Nanobody designs against the CdiI immunity protein of Tatumella ptyseos

The site on this CdiI immunity protein domain-containing protein from Tatumella ptyseos posed a problem of mixed chemistry. Its largely helical surface set leucines, an alanine and a cysteine beside lysines, glutamine and glutamate, so a binder had to cover nonpolar side chains while accommodating charges of both signs. All structures and outcomes described here are predictions from a structural model, plausible but untested by experiment.

Target sequence: MLSTTHIDIMIEGSLNQDFDYITGTETIDDAIDIYTKGLATQDHQDLKKEVLAFLCSDDSTIKSEFKTRYFNYFSPEEGKGLLLRVLEGLEKAEQK

Starting nanobody (VHH): EVQLVESGGGLVQAGGSLRLSCVASGIDIEENLLAWYRQPPGNERDWVATIKKGTTVYADSVKGRFTVSRDNAKNTLYLQMNSLEPEDTATYYCWDLENEIWGQGTLVTVSS

The two are predicted to dock like this:
Amino acid sequence: MLSTTHIDIMIEGSLNQDFDYITGTETIDDAIDIYTKGLATQDHQDLKKEVLAFLCSDDSTIKSEFKTRYFNYFSPEEGKGLLLRVLEGLEKAEQK
Amino acid sequence: EVQLVESGGGLVQAGGSLRLSCVASGIDIEENLLAWYRQPPGNERDWVATIKKGTTVYADSVKGRFTVSRDNAKNTLYLQMNSLEPEDTATYYCWDLENEIWGQGTLVTVSS
Repeated sequence: MLSTTHIDIMIEGSLNQDFDYITGTETIDDAIDIYTKGLATQDHQDLKKEVLAFLCSDDSTIKSEFKTRYFNYFSPEEGKGLLLRVLEGLEKAEQK
Repeated sequence: EVQLVESGGGLVQAGGSLRLSCVASGIDIEENLLAWYRQPPGNERDWVATIKKGTTVYADSVKGRFTVSRDNAKNTLYLQMNSLEPEDTATYYCWDLENEIWGQGTLVTVSS
């Protein structure tokens, strides 16, 4: 069973239709970088664990979960790409 | 060529321990997302655990009993399995997300 508590907070709170207003950025890519850079250490690790576990689902499962959980925010087809991009942002933040 | 080779499976009594190995070729185990899966007899393949750099994640069914580690010098991923139960009986596979490649599997049988 996948835990999505931290992914929910990220998508619903920052990477929604108002992401540019909320994060002060013009692109979703920049919003992801701002969000992941700004996480406290524990939230960073918790989000990373959820993303890693979610990515271990097959592609049809990822699409289905995005359709069920995040249909107002991202299409099912965008789900895996979003998770990979968030992981990239998290790892980029770790190197600083 | 990217290749993953699992080993270390065998027959063990309930309560026992085993350590599985996954030797990687053509990839850097420190950089890639690597996972352990298992396929119980007659059932579908289930996710067990994932590692990417310094972060590990476990399925609830194995949390506290299984530990993933790696030896970068040997390019080898390990799964330490403790307190084994009959329901842990399965063929265990390692998997690489970036290359979408599976190993051949190693069979673990846990007798009651």

Residues are numbered sequentially along each chain, without an antibody numbering scheme. Each candidate was made from the parent, meaning the best design up to that point, and compared with it.

Candidate 1. T55H replaced Thr55 in the binder's CDR2, which hydrogen-bonded to target Gln45 and Lys48 and packed against Lys48, Lys49 and Leu52. The predicted result was a large loss of affinity. The model could not place the candidate reliably, so its contacts were unknown. An imidazole ring may have been a poor substitute for a small hydroxyl-bearing side chain in such close quarters.

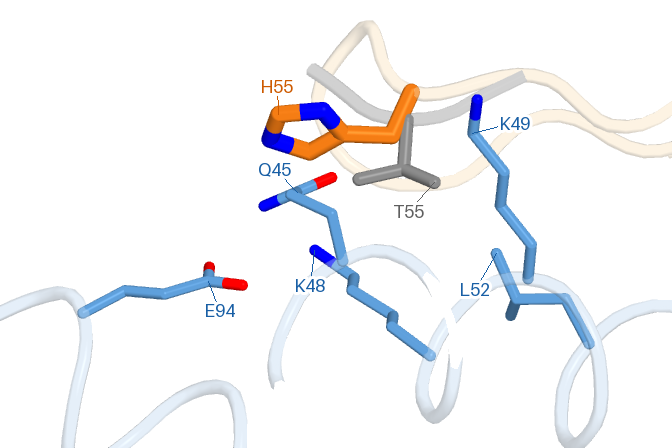
T55H laid onto the parent's pose near target Gln45, Lys48, Lys49 and Leu52, with the old side chain gray, the new one orange and target residues blue. Each close-up shows one of several predicted models, with close polar atoms joined by dashes; the text counts only contacts that most of the models share.

Candidate 2. W95R replaced Trp95 in CDR3, which rested against target Cys56. It was expected to lower affinity sharply. No dependable pose emerged. This parent may have relied on the tryptophan's cover of Cys56, which a flexible, charged arginine would reproduce poorly.

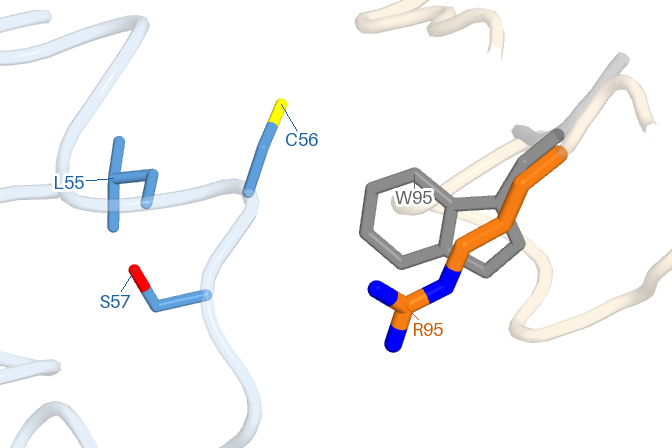
W95R beside target Leu55, Cys56 and Ser57.

Candidate 3. K53N replaced CDR2 Lys53, which lay against target Glu91 and formed a salt bridge with it. The replacement likely made the nanobody a much looser binder. Its position on the target became uncertain. Asparagine is shorter and neutral, so loss of the charge pair was a reasonable explanation.

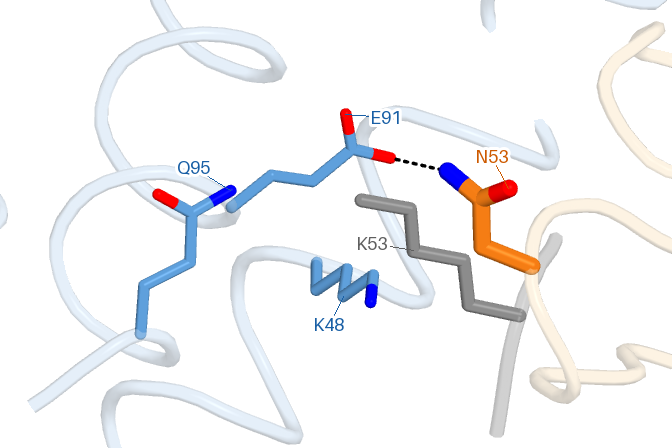
K53N with target Lys48, Glu91 and Gln95.

Candidate 4. T50W, K52R and T56W changed CDR2 together. Binder Thr50 had packed against target Cys56, while Lys52 had touched Leu52 and Leu87 and formed a salt bridge with Glu91. Binder Thr56 had only grazed target Lys49. The set was predicted to be highly detrimental to binding, and gave no trustworthy pose. The added bulk may have crowded the interface, though no single replacement could be blamed.

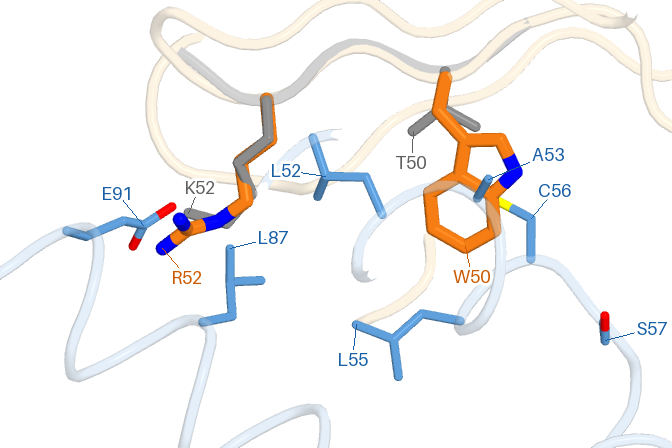
K52R and T50W laid onto the parent's pose near target Leu52, Cys56, Leu87 and Glu91.

Candidate 5. T56Y alone replaced the binder threonine that grazed target Lys49. It was predicted to leave binding about unchanged. Tyrosine made the same marginal contact, suggesting that this position lay at the rim with room to spare. Neighbouring Thr55 lost its hydrogen bond to target Gln45 at no evident net cost. The starting design remained the parent.

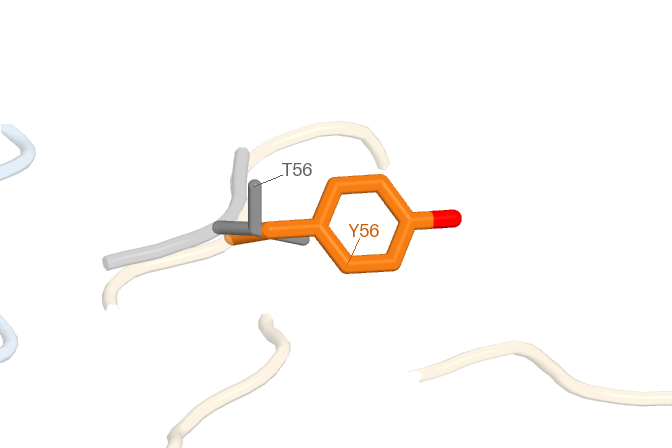
T56Y, with no target residue close enough to be drawn.

Candidate 6. E100Y replaced CDR3 Glu100, which only brushed target Lys80. The computed verdict was severe impairment, with no settled pose. So faint a contact did not explain the result, although the glutamate may have supplied longer-range attraction or supported the loop's shape.

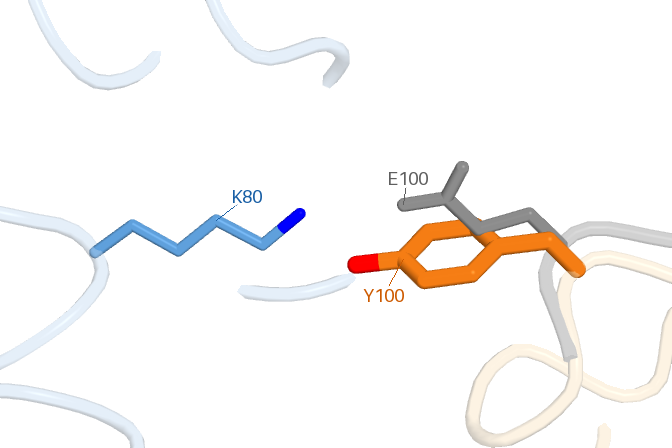
E100Y laid onto the parent's pose near target Lys80.

Candidate 7. K52H, K53R and T55I replaced both binder lysines paired with target Glu91, along with the threonine bonded to Gln45 and Lys48. Predicted affinity fell steeply, and the complex could not be modelled with confidence. Three sets of polar contacts had been altered at once, so the loss could not be assigned to any one of them.

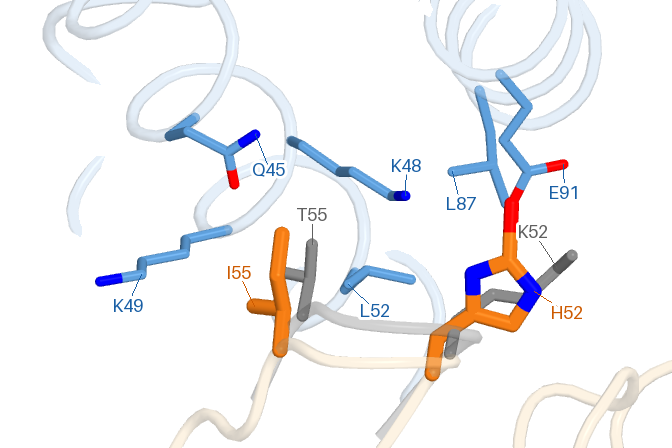
T55I and K52H with target Gln45, Lys48, Lys49, Leu52 and Glu91.

Candidate 8. T55I was next tried alone, at the binder threonine lying against target Gln45, Lys48, Lys49 and Leu52. It was expected to reduce affinity greatly. Again there was no reliable pose. Isoleucine keeps threonine's branching but adds bulk and lacks its hydroxyl. This replacement could by itself have accounted for candidate 7, leaving the two lysine replacements unjudged.

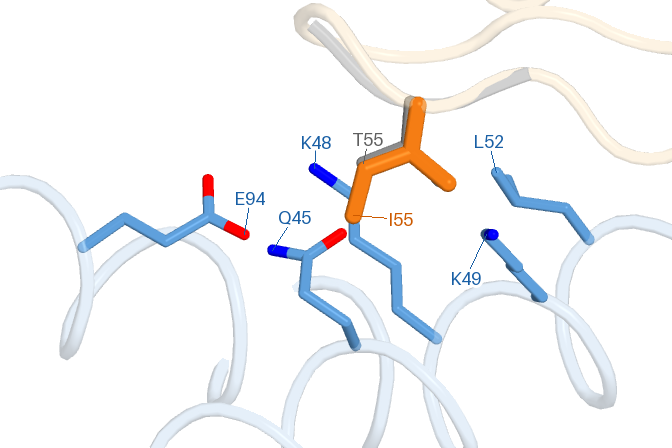
T55I laid onto the parent's pose near target Gln45, Lys48, Lys49 and Leu52.

Candidate 9. T55V exchanged the hydroxyl of the same threonine, which bonded to target Gln45 and Lys48, for a methyl group. This likely made the binder far looser, and its placement was unresolved. Since valine and threonine are nearly the same size, the result pointed to the hydroxyl. Candidate 5 had tolerated losing the Gln45 bond, so the Lys48 bond or local polarity may have mattered more.

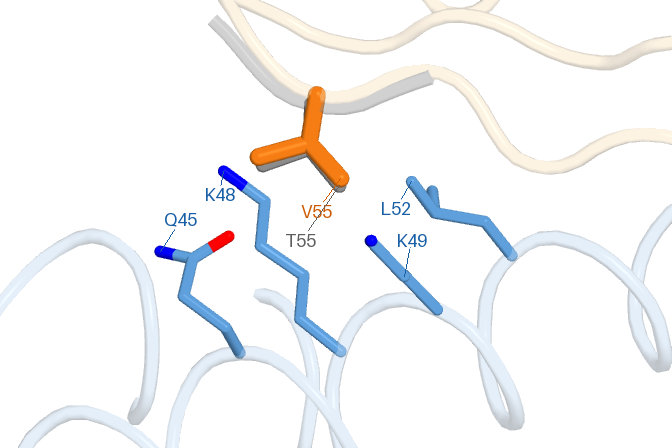
T55V laid onto the parent's pose beside target Gln45, Lys48, Lys49 and Leu52.

Candidate 10. T55Y put a phenol in place of that threonine, among target Gln45, Lys48, Lys49 and Leu52. It was predicted to be very harmful to binding, and no credible pose was found. Tyrosine carries its hydroxyl much farther from the backbone. Together, the replacements at position 55 suggested a need for both small size and a closely held polar group.

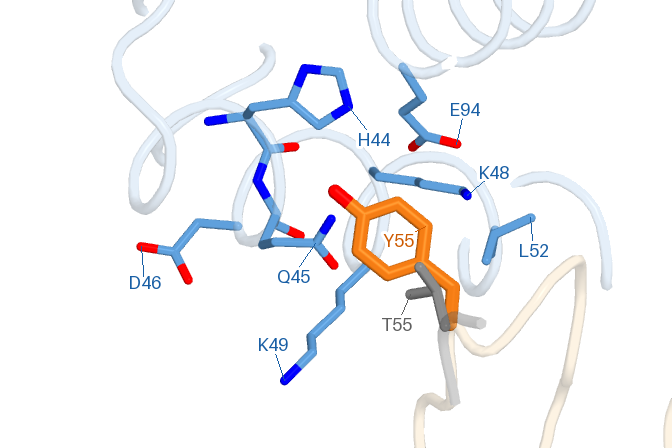
T55Y laid onto the parent's pose among target Gln45, Lys48, Lys49, Leu52 and Glu94.

Candidate 11. K52R, K53M and T56N replaced the binder's two salt-bridge partners for target Glu91 and the rim threonine near Lys49. They were predicted to leave a much poorer binder, whose orientation was uncertain. Removing the charge at position 53 echoed candidate 3, but the other replacements could also have contributed.

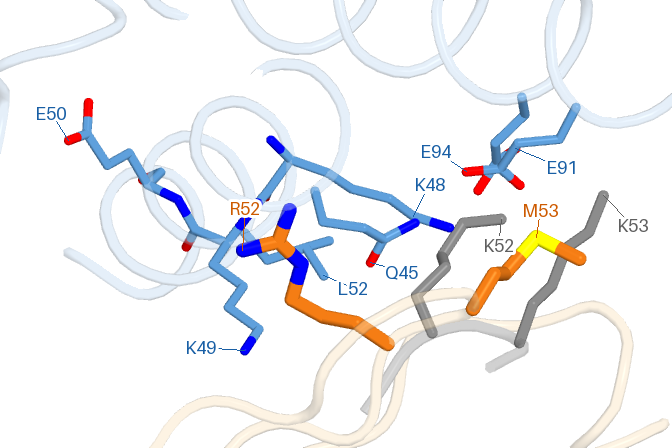
K52R and K53M laid onto the parent's pose near target Lys48, Leu52, Glu91 and Glu94.

Candidate 12. L33Y, K53N and L97V spanned all three binder loops. CDR1 Leu33 had packed against target Leu52 and Leu55, Lys53 had paired with Glu91, and CDR3 Leu97 had touched Leu55. The modelled verdict was major impairment, without a usable pose. K53N had done similar damage alone, so little could be learned about the other two.

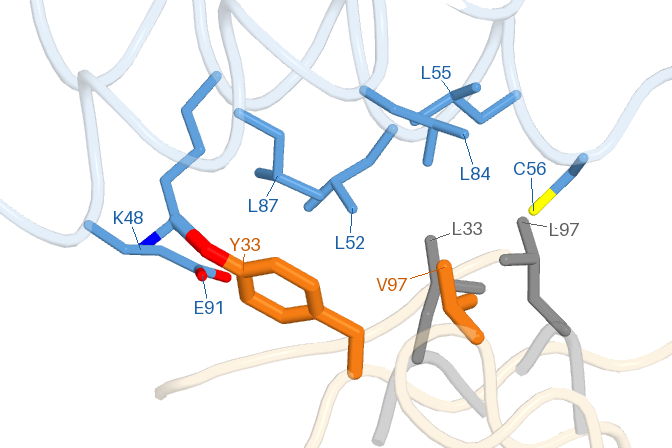
L33Y and L97V with target Leu52, Leu55, Cys56 and Leu84.

Candidate 13. L33V, K52H and T56D replaced the binder leucine on target Leu52 and Leu55, the lysine spanning Leu52, Leu87 and Glu91, and the threonine near Lys49. The prediction was a gain in affinity, and this candidate became the parent. Val33 touched only Leu52, and Asp56 still just grazed Lys49. His52 hydrogen-bonded to both target Lys48 and Glu91 and packed against them and Leu52. Elsewhere, binder Thr50 gained contact with Leu52, while Trp95 lost its packing on Cys56. Histidine can both donate and accept hydrogen bonds, which plausibly suited a spot between opposite charges, but no replacement was tested separately.

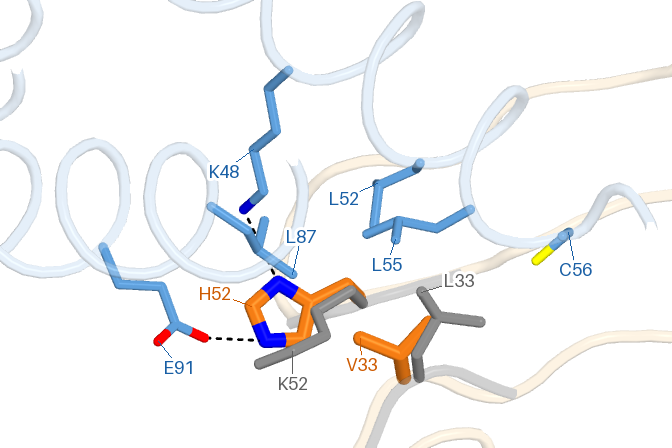
K52H and L33V with target Lys48, Leu52, Leu55 and Glu91.

Candidate 14. W95R was tried again, in a parent whose Trp95 now barely reached target Cys56. It was expected to raise affinity, and was carried forward. Arg95 made only glancing contact with target Leu55 and Cys56, so contacts did not explain the gain. The contrast with candidate 2 suggested that the tryptophan became dispensable once it no longer packed against the target.

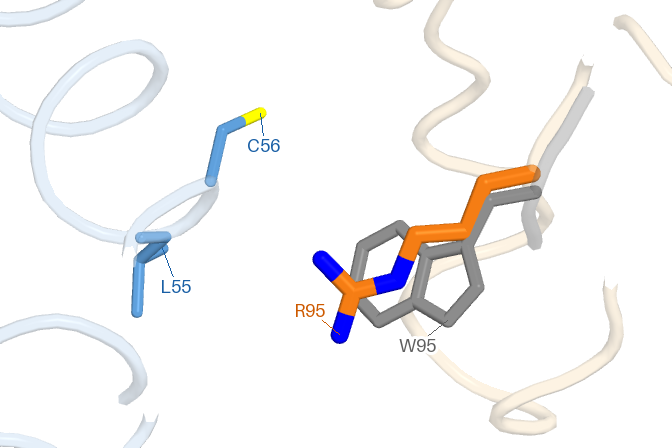
W95R near target Leu55 and Cys56.

Candidate 15. L97M replaced CDR3 Leu97, which in this parent lay against target Leu55 and Cys56. It likely made the binder looser, and the parent was retained. Met97 kept the Cys56 contact but lost Leu55. The slim, flexible chain probably covered this nonpolar patch less well than branched leucine.

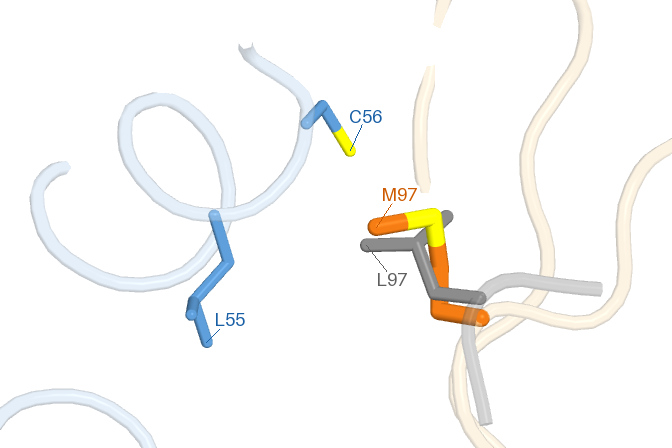
L97M beside target Leu55 and Cys56.

Candidate 16. L97W replaced the same binder leucine on target Leu55 and Cys56. It was predicted to benefit binding, and was kept. Trp97 retained both contacts, reached target Leu84 and hydrogen-bonded to the backbone of Leu55. The broad indole, with its NH donor, probably covered the patch more fully. That apparently outweighed the loss of a backbone hydrogen bond from binder His52 to Lys48, and of the packing of His52 and Thr55 against target Leu52.

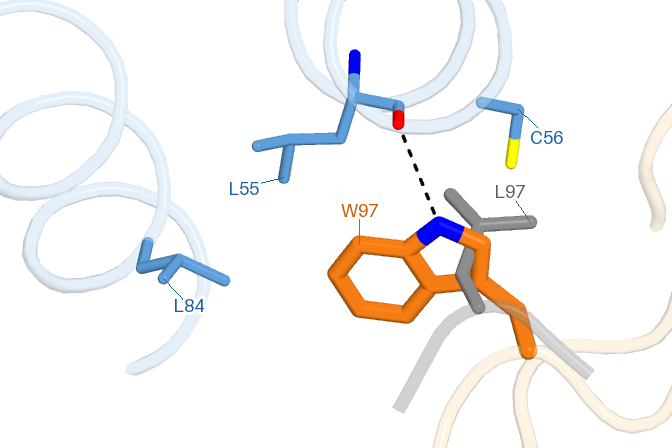
L97W with target Leu55, Cys56 and Leu84.

Candidate 16 was the best design overall, carrying L33V, K52H, T56D, W95R and L97W. It was predicted to bind far better than the starting nanobody, although its modelled interface was only moderately confident.

Final sequence: EVQLVESGGGLVQAGGSLRLSCVASGIDIEENVLAWYRQPPGNERDWVATIHKGTDVYADSVKGRFTVSRDNAKNTLYLQMNSLEPEDTATYYCRDWENEIWGQGTLVTVSS

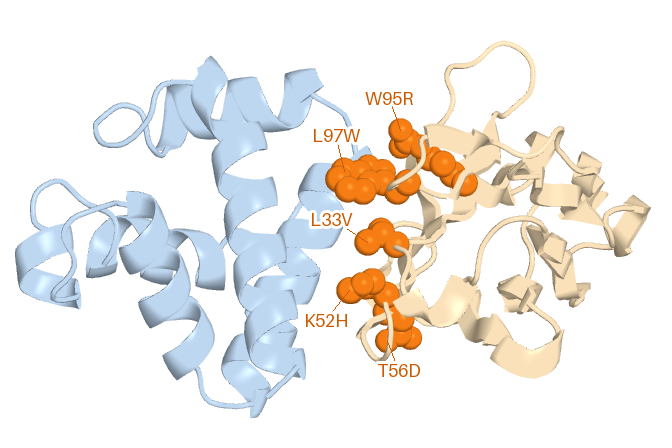
The final complex, with the target pale blue, the binder pale orange and the side chains that differ from the start shown as orange spheres.

The predictions favored broad cover of the target's nonpolar patch. Tryptophan at binder position 97 served Leu55, Cys56 and Leu84 better than leucine, while methionine did worse. Val33 and Thr50 covered target Leu52, with Thr50 also on Cys56. In the framework, Trp47 lay against Ala53 and Cys56 and Tyr37 bonded to the Cys56 backbone, though neither was varied.

On the polar side, the predictions favored precisely placed hydrogen-bonding groups. These were threonine at binder position 55, against target Gln45, Lys48 and Lys49, and histidine at 52 between Lys48 and Glu91, the latter supported only as part of a set. Binder Val57 added packing on Lys49, while position 56 stayed peripheral and accepted tyrosine or aspartate.

The predictions argued against larger or nonpolar residues at binder position 55, and against K53N and E100Y, all tested on the starting design. Arginine at 95 was favored only after the tryptophan there had lost its packing. One possible liability remained untested: binder Glu98 sat close to the like charge of target Glu91.